# A nanobody against a RusA family endodeoxyribonuclease

The surface this nanobody covers is a helical face bordered by loops on a RusA family endodeoxyribonuclease from Clostridium. Every structure and outcome described here is computed, and none comes from a binding experiment.

Target sequence: MIVTVEGEIVGKQRPRVCRHGTFTPKKTKDYEQLIRNNYMAQDGTFFEKGIPVQVNIKAFKRPPKSTTKKNLKLIEQGLFPWTKKIDIDNCIKSVLDALNNVAYADDGQVIKVKASKEYTLQEERIEFEVKEVKLG

Starting nanobody: DVQLVESGGGLVQAGGSLRLSCAASGFTFDDESMYWGRQAPGKGREWVSGIGSSGIYTAYASSVKGRFTISRDNAKNTLYLQMNNLKPEDTALYYCAKILSPGESRDGPGGPLYWGQGTQVTVSS

In silico complex, binder last:
Amino acid sequence: MIVTVEGEIVGKQRPRVCRHGTFTPKKTKDYEQLIRNNYMAQDGTFFEKGIPVQVNIKAFKRPPKSTTKKNLKLIEQGLFPWTKKIDIDNCIKSVLDALNNVAYADDGQVIKVKASKEYTLQEERIEFEVKEVKLG
Amino acid sequence: DVQLVESGGGLVQAGGSLRLSCAASGFTFDDESMYWGRQAPGKGREWVSGIGSSGIYTAYASSVKGRFTISRDNAKNTLYLQMNNLKPEDTALYYCAKILSPGESRDGPGGPLYWGQGTQVTVSS
């Protein structure tokens, strides 16, 4: 079942070593909780340990306010790609980390990921789906 | 040891209100999302509502949206569910839940959740 998480997309940043150790930014932690709440509300399926899964992800970001009218028309047509921050791998990591112990017991169960990112004139959101990979 | 203790259930007439509480201990409450679930007689377990650790992000099952309000008091380690305009179909065992932390292992209804024992809500017609 496709799960929709509305709001500003937050990519998982790599932990940074600082003078006092490593930490995960609060904004990333809050976004993971938002993903979990929406997964539980809209799907809630838990795939038991050993069940292989695929995660499909689409990220939709609103363009910058400075975007030209020409480029807004291209966005409407799907012809102006989102090539700036946030990196797609960080979007993937936000979703997969949030779903650990929620959709699956072990992220090793995720054997396939499909992901894309694009601009949208609609609501900023991430859409994702977790499904079992049938092997027979 | 993680403990979730629900209270506030009871018998109420249709259209009435109840406020459920969930006292939490054994983990860092203000770091965790919390959830309410319910199980009606002869039915499977149903997710009801969830709330993020700060209390800002909430979500509701369509069957209760507009009637139920989830909230939390992080200073008291307590989760709440305000239930208004109750209907006979709201009759169920209500339980609070959290997502299992790394290293926790416990079977729970509806996926990887740690559950309380529940509090009974009965809505008479």

Numbering runs sequentially along each chain, without an antibody scheme. The target's helical face leads from charged Lys29 and Asp30, past polar Gln33 and Asn37, to nonpolar Met40 and Ala41. The binder's CDR1 and CDR2 loops and its framework Trp47 cover this face, while CDR3 reaches the target's loop residues Phe46, Asn101 and Val102. Each step makes one or more replacements in the running best, initially the starting nanobody.

## CDR3 and the edge of CDR2

Step 1 is Thr58Pro + Pro112Ala. Thr58 in CDR2 has no lasting target contact, while Pro112 in CDR3 rests against target Phe46, Asn101 and Val102. The variant is predicted to bind about as strongly as the running best, which stays unchanged. Ala112 loses Val102, Pro58 makes no steady contact, and binder Ile56 now meets target Asp30. A loss and a gain may be cancelling.

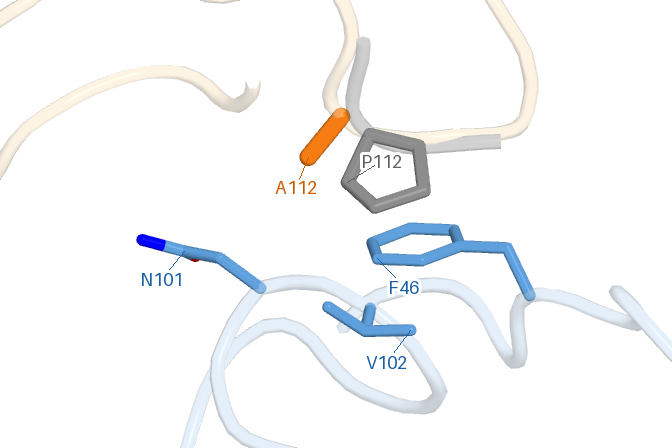
Pro112Ala, with the old side chain gray, the new one orange, and target Phe46, Asn101 and Val102 blue. In every panel, a dashed line is a polar contact in that particular model; only those that persist from model to model count as bonds in the text.

Step 2, Gly110Val, changes a CDR3 glycine with no stable target contact. Computed association is disfavored relative to the running best. No reliable placement emerges for the variant, so contacts cannot explain this. The loop may need a backbone shape that glycine adopts more easily than branched valine.

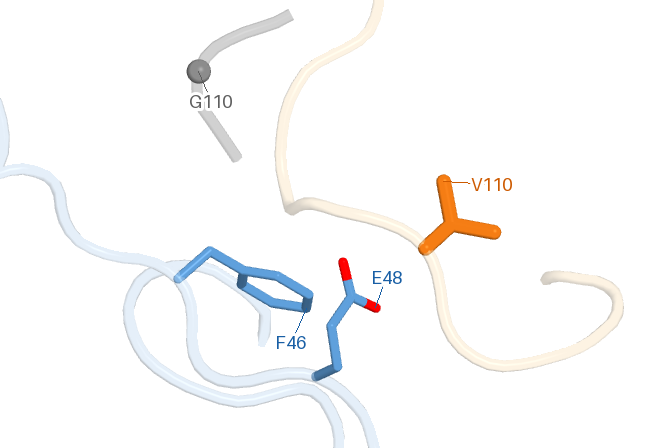
Gly110Val laid onto the earlier design's pose, near target Phe46 and Glu48.

Step 3 makes Thr58Pro alone, again replacing a threonine with no steady partner. The variant shows improved predicted binding and becomes the running best. Pro58 does not engage the target, but binder Ile56 again meets target Asp30. Proline restricts the backbone and may hold its neighbor in position. By comparison, Pro112Ala probably offset this benefit in step 1.

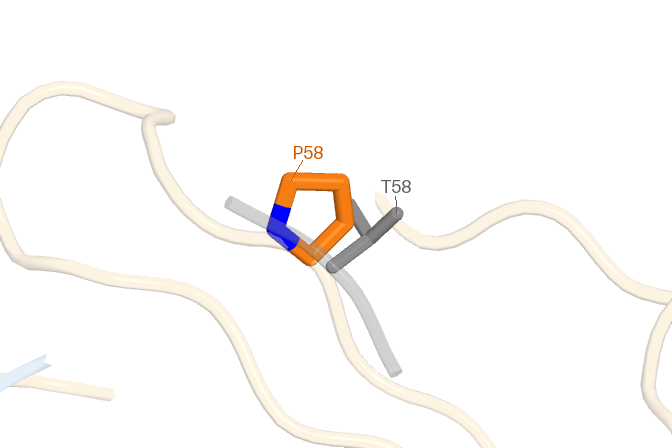
Thr58Pro, with no target residue close enough to be drawn.

## Along the helical face and its neighboring loops

Step 4, Tyr35Val, replaces a CDR1 tyrosine that hydrogen-bonds to target Asn37. This binder is expected to bind far less tightly, and its position on the target is uncertain. Valine lacks both the hydroxyl and the ring, so missing bulk may matter as much as the missing bond, or more.

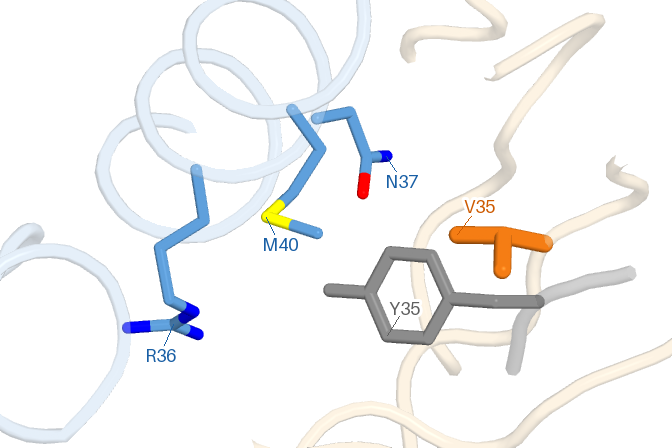
Tyr35Val beside target Arg36, Asn37 and Met40.

Step 5 is Ile99Met, where the CDR3 isoleucine leans on target Val102. In the model, the variant seems to bind less strongly than the running best. Methionine still touches Val102, so the contacts leave the result unexplained. The stiffer, branched isoleucine may support the loop better.

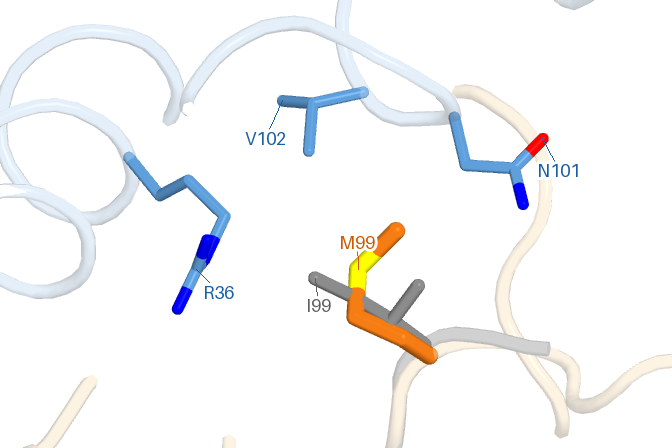
Ile99Met near target Arg36, Asn101 and Val102.

Step 6, Asp31Tyr, changes the CDR1 aspartate that forms a salt bridge with target Lys29. Predicted association is strongly disfavored, and no dependable arrangement of the complex emerges. A large neutral ring plausibly suits the lysine's surroundings less well than a negative charge.

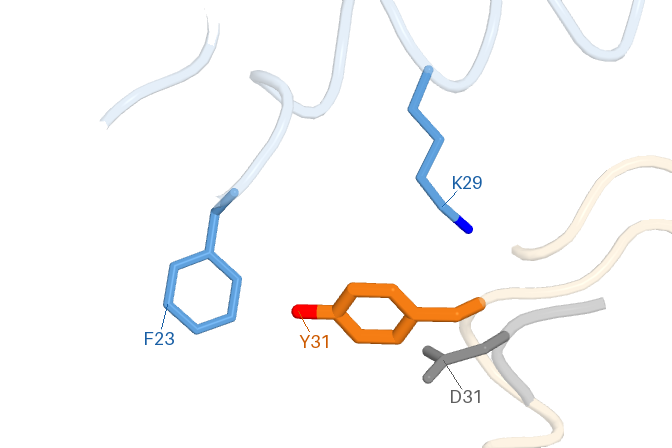
Asp31Tyr near target Phe23 and Lys29.

Step 7 is Ile56His, at the CDR2 residue lying against target Asp30. The variant shows reduced binding in the prediction. Histidine only grazes Asp30, suggesting that a flat, polar ring fits here less snugly than a branched hydrocarbon.

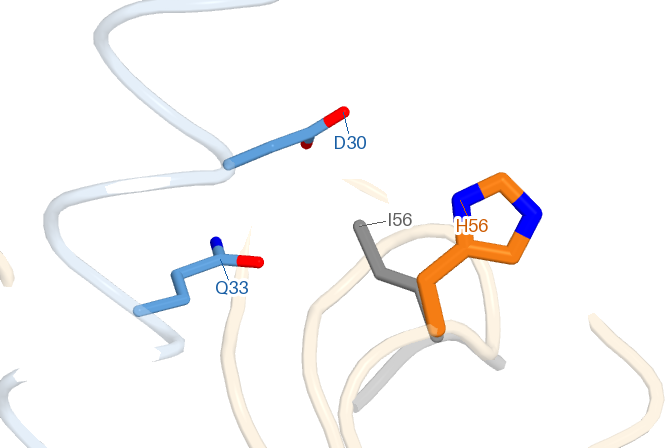
Ile56His beside target Asp30 and Gln33.

Step 8 is Ser53Pro + Ile56Arg, both in CDR2. Ser53 hydrogen-bonds to target Gln33 through backbone and side chain, and Ile56 contacts target Asp30. The binder is expected to hold far less tightly, and it cannot be placed with confidence. Proline lacks serine's hydroxyl and backbone NH, which could disrupt the bonding, but its effect cannot be separated from arginine's.

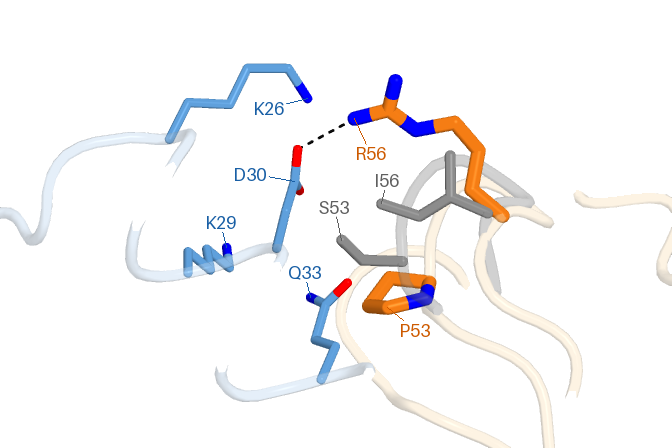
Ser53Pro + Ile56Arg near target Lys26, Lys29, Asp30 and Gln33.

Step 9 is Asp31Ser + Arg106Gln. Asp31 pairs with target Lys29, while Arg106 in CDR3 brushes target Phe46 and Ala105. The variant is predicted to bind less strongly than the running best, and its bound geometry is unresolved. Losing the negative charge would fit step 6, although either replacement could be responsible.

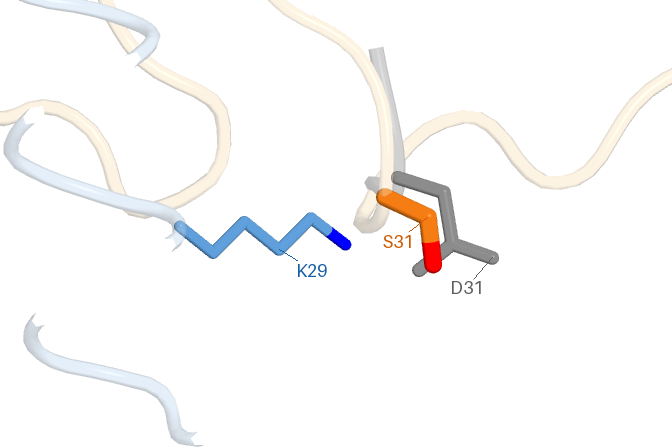
Asp31Ser beside target Lys29.

## CDR1 opposite the helix

Step 10, Ser33Met, changes a CDR1 serine in light contact with target Gln33 and Asn37. Computed association is favored, and Met33 joins Pro58 in the running best. The methionine lies against target Gln33, Arg36 and Asn37, while binder Tyr35 loses its hydrogen bond to Asn37. Polar side chains have carbon stems, and covering these probably outweighs the lost bond.

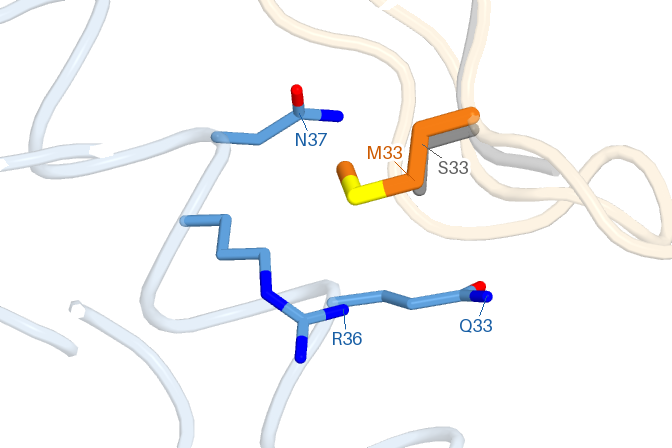
Ser33Met with target Gln33, Arg36 and Asn37.

Step 11, Asp31Glu, lengthens the acid paired with target Lys29. This binder is expected to bind about as tightly as the running best, so Asp31 stays. Glu31 has no persistent target contact. The salt bridge itself thus looks dispensable here, and a nearby negative charge may be enough.

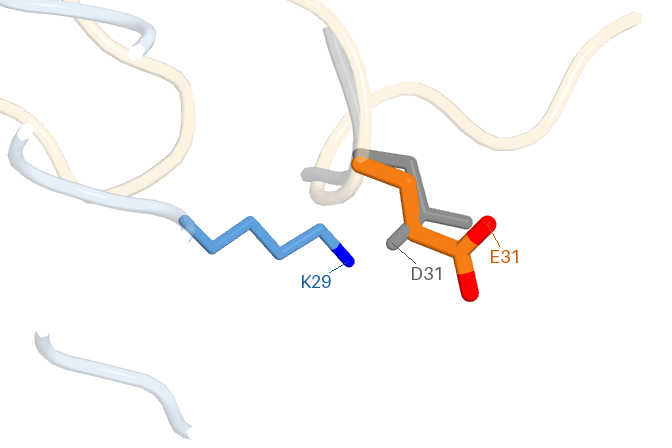
Asp31Glu beside target Lys29.

## CDR2 and its neighbors on the helix

Step 12 is Gly50Leu, at a CDR2 glycine with a backbone hydrogen bond to target Asn37. The variant is predicted to bind far less strongly than the running best and finds no convincing position on the target. The chains probably approach too closely here to admit a large side chain.

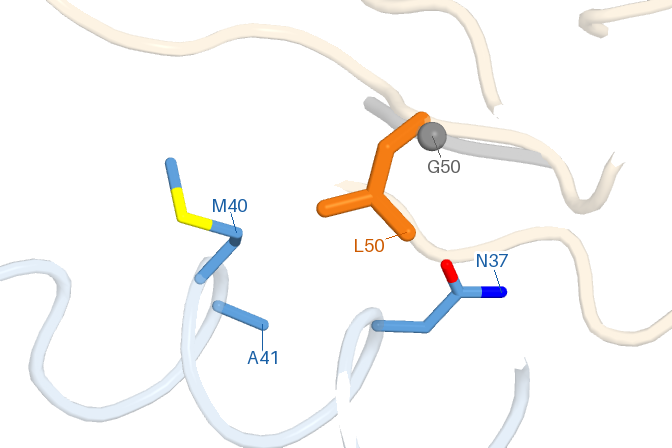
Gly50Leu near target Asn37, Met40 and Ala41.

Step 13, Tyr57Leu, replaces a CDR2 tyrosine that covers target Asp30 and Leu34 and makes a backbone hydrogen bond to target Asn37. Modelled association is disfavored relative to the running best. Leucine keeps these contacts, but binder Ile56 loses Asp30. The broad ring may help seat this stretch of the loop.

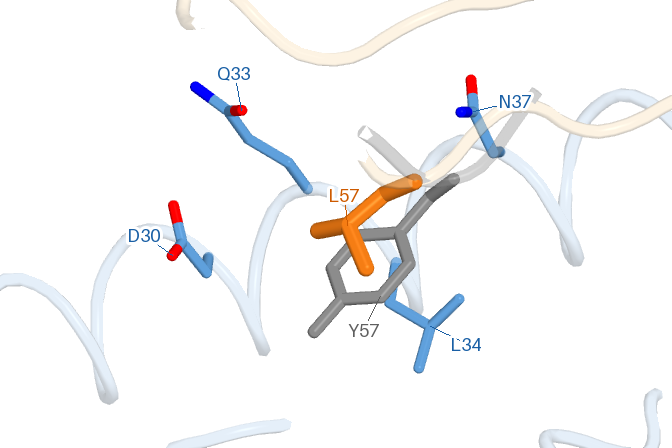
Tyr57Leu with target Asp30, Gln33, Leu34 and Asn37.

Step 14 is Ser53Asp + Leu113Phe. Ser53 hydrogen-bonds to target Gln33, and Leu113 in CDR3 just reaches target Met40. The variant shows improved predicted binding, and both replacements enter the running best. Asp53 keeps the hydrogen bonds, presses against Gln33 and adds a salt bridge to target Lys29, although it sits near the similarly charged target Asp30. Phe113 settles onto Met40, as aromatic rings often do with methionine. Either replacement, or both, could supply the gain.

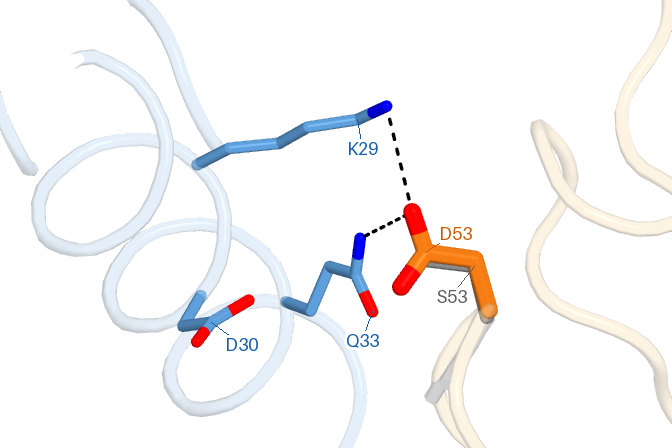
Ser53Asp with target Lys29, Asp30 and Gln33.

Step 15 is Ala59Tyr + Arg106Lys. Ala59 in CDR2 sits against target Asn37, and Arg106 now has no steady partner. This binder is expected to bind far less tightly. Lys106 remains unengaged and Tyr59 reaches target Asn37, Met40 and Ala41, but binder Trp47 loses Ala41 and binder Gly50 loses its bond to Asn37. The ring may gain its contacts by displacing its neighbors, though the two replacements are not tested apart.

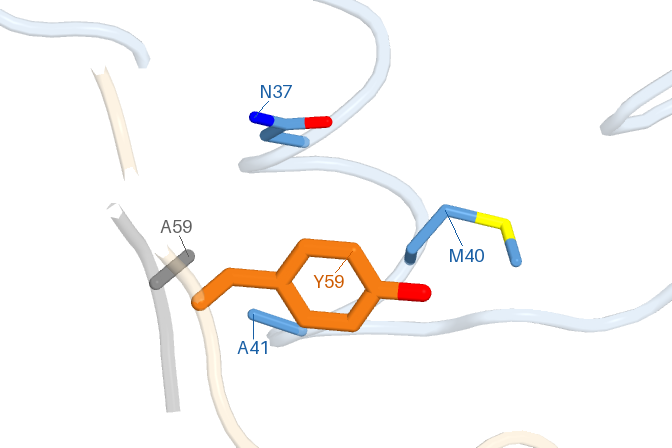
Ala59Tyr near target Asn37, Met40 and Ala41.

Step 16 is Met33Thr + Gly52Gln. Binder Met33 spans target Gln33, Arg36 and Asn37, and Gly52 in CDR2 skims the same Gln33 and Asn37. In the prediction, the variant seems to bind far less strongly, with no trustworthy placement. Threonine may leave a gap, glutamine may crowd the helix, or both.

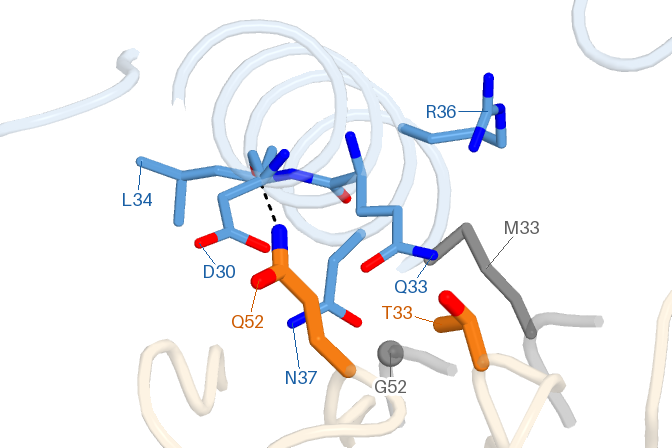
Met33Thr + Gly52Gln near target Asp30, Gln33, Leu34, Arg36 and Asn37.

Step 17, Gly50Tyr, returns to the glycine whose backbone bonds to target Asn37. Computed association is strongly disfavored relative to the running best, and the complex has no well-defined arrangement. An aromatic side chain fares like the aliphatic leucine, which points to a lack of room.

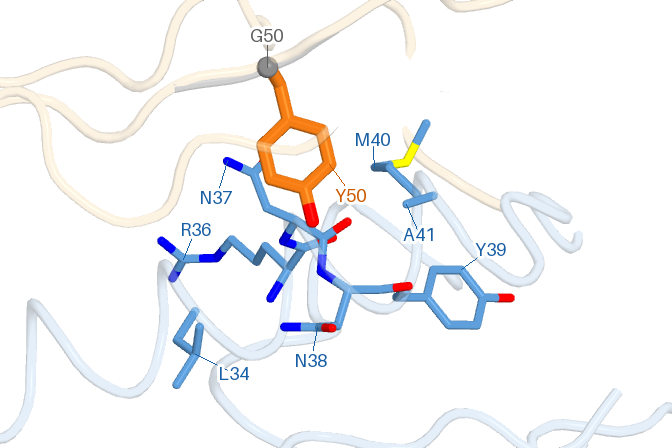
Gly50Tyr laid onto the earlier design's pose, near target residues including Asn37, Met40 and Ala41.

## The whole interface

The overall best design comes from step 14 and carries Ser33Met + Ser53Asp + Thr58Pro + Leu113Phe. It is predicted to bind far better than the starting nanobody, with moderate confidence in its modelled interface.

Final sequence: DVQLVESGGGLVQAGGSLRLSCAASGFTFDDEMMYWGRQAPGKGREWVSGIGDSGIYPAYASSVKGRFTISRDNAKNTLYLQMNNLKPEDTALYYCAKILSPGESRDGPGGPFYWGQGTQVTVSS

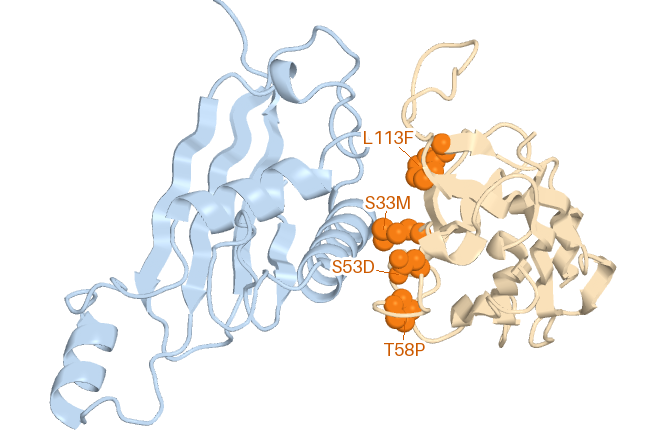
The final complex, with the target pale blue, the binder pale orange, and side chains that differ from the start as orange spheres.

The predictions favor a binder that fits closely around target Gln33 and Asn37. On the binder, this means a long nonpolar side chain at position 33, tyrosines at 35 and 57, and glycine at 50. Toward target Lys29 and Asp30, they favor an acid at binder position 31 and isoleucine at 56, apparently supported by Pro58. Binder Asp53, facing target Lys29, and Phe113, facing target Met40, are favored as a pair. Against the target's loops, the preferred binder residues are Ile99, probably Pro112, and Gly110, whose backbone bonds to target Glu48 in the final model.

The predictions argue most clearly against bulk at binder position 50, shrinking Tyr35 to valine, and a neutral ring at 31. Large residues at 52 and 59 and proline at 53 also look unfavorable, though that evidence comes only from paired replacements. Added bulk seems useful where it fills a loose contact, and costly where the binder already lies close to the helix.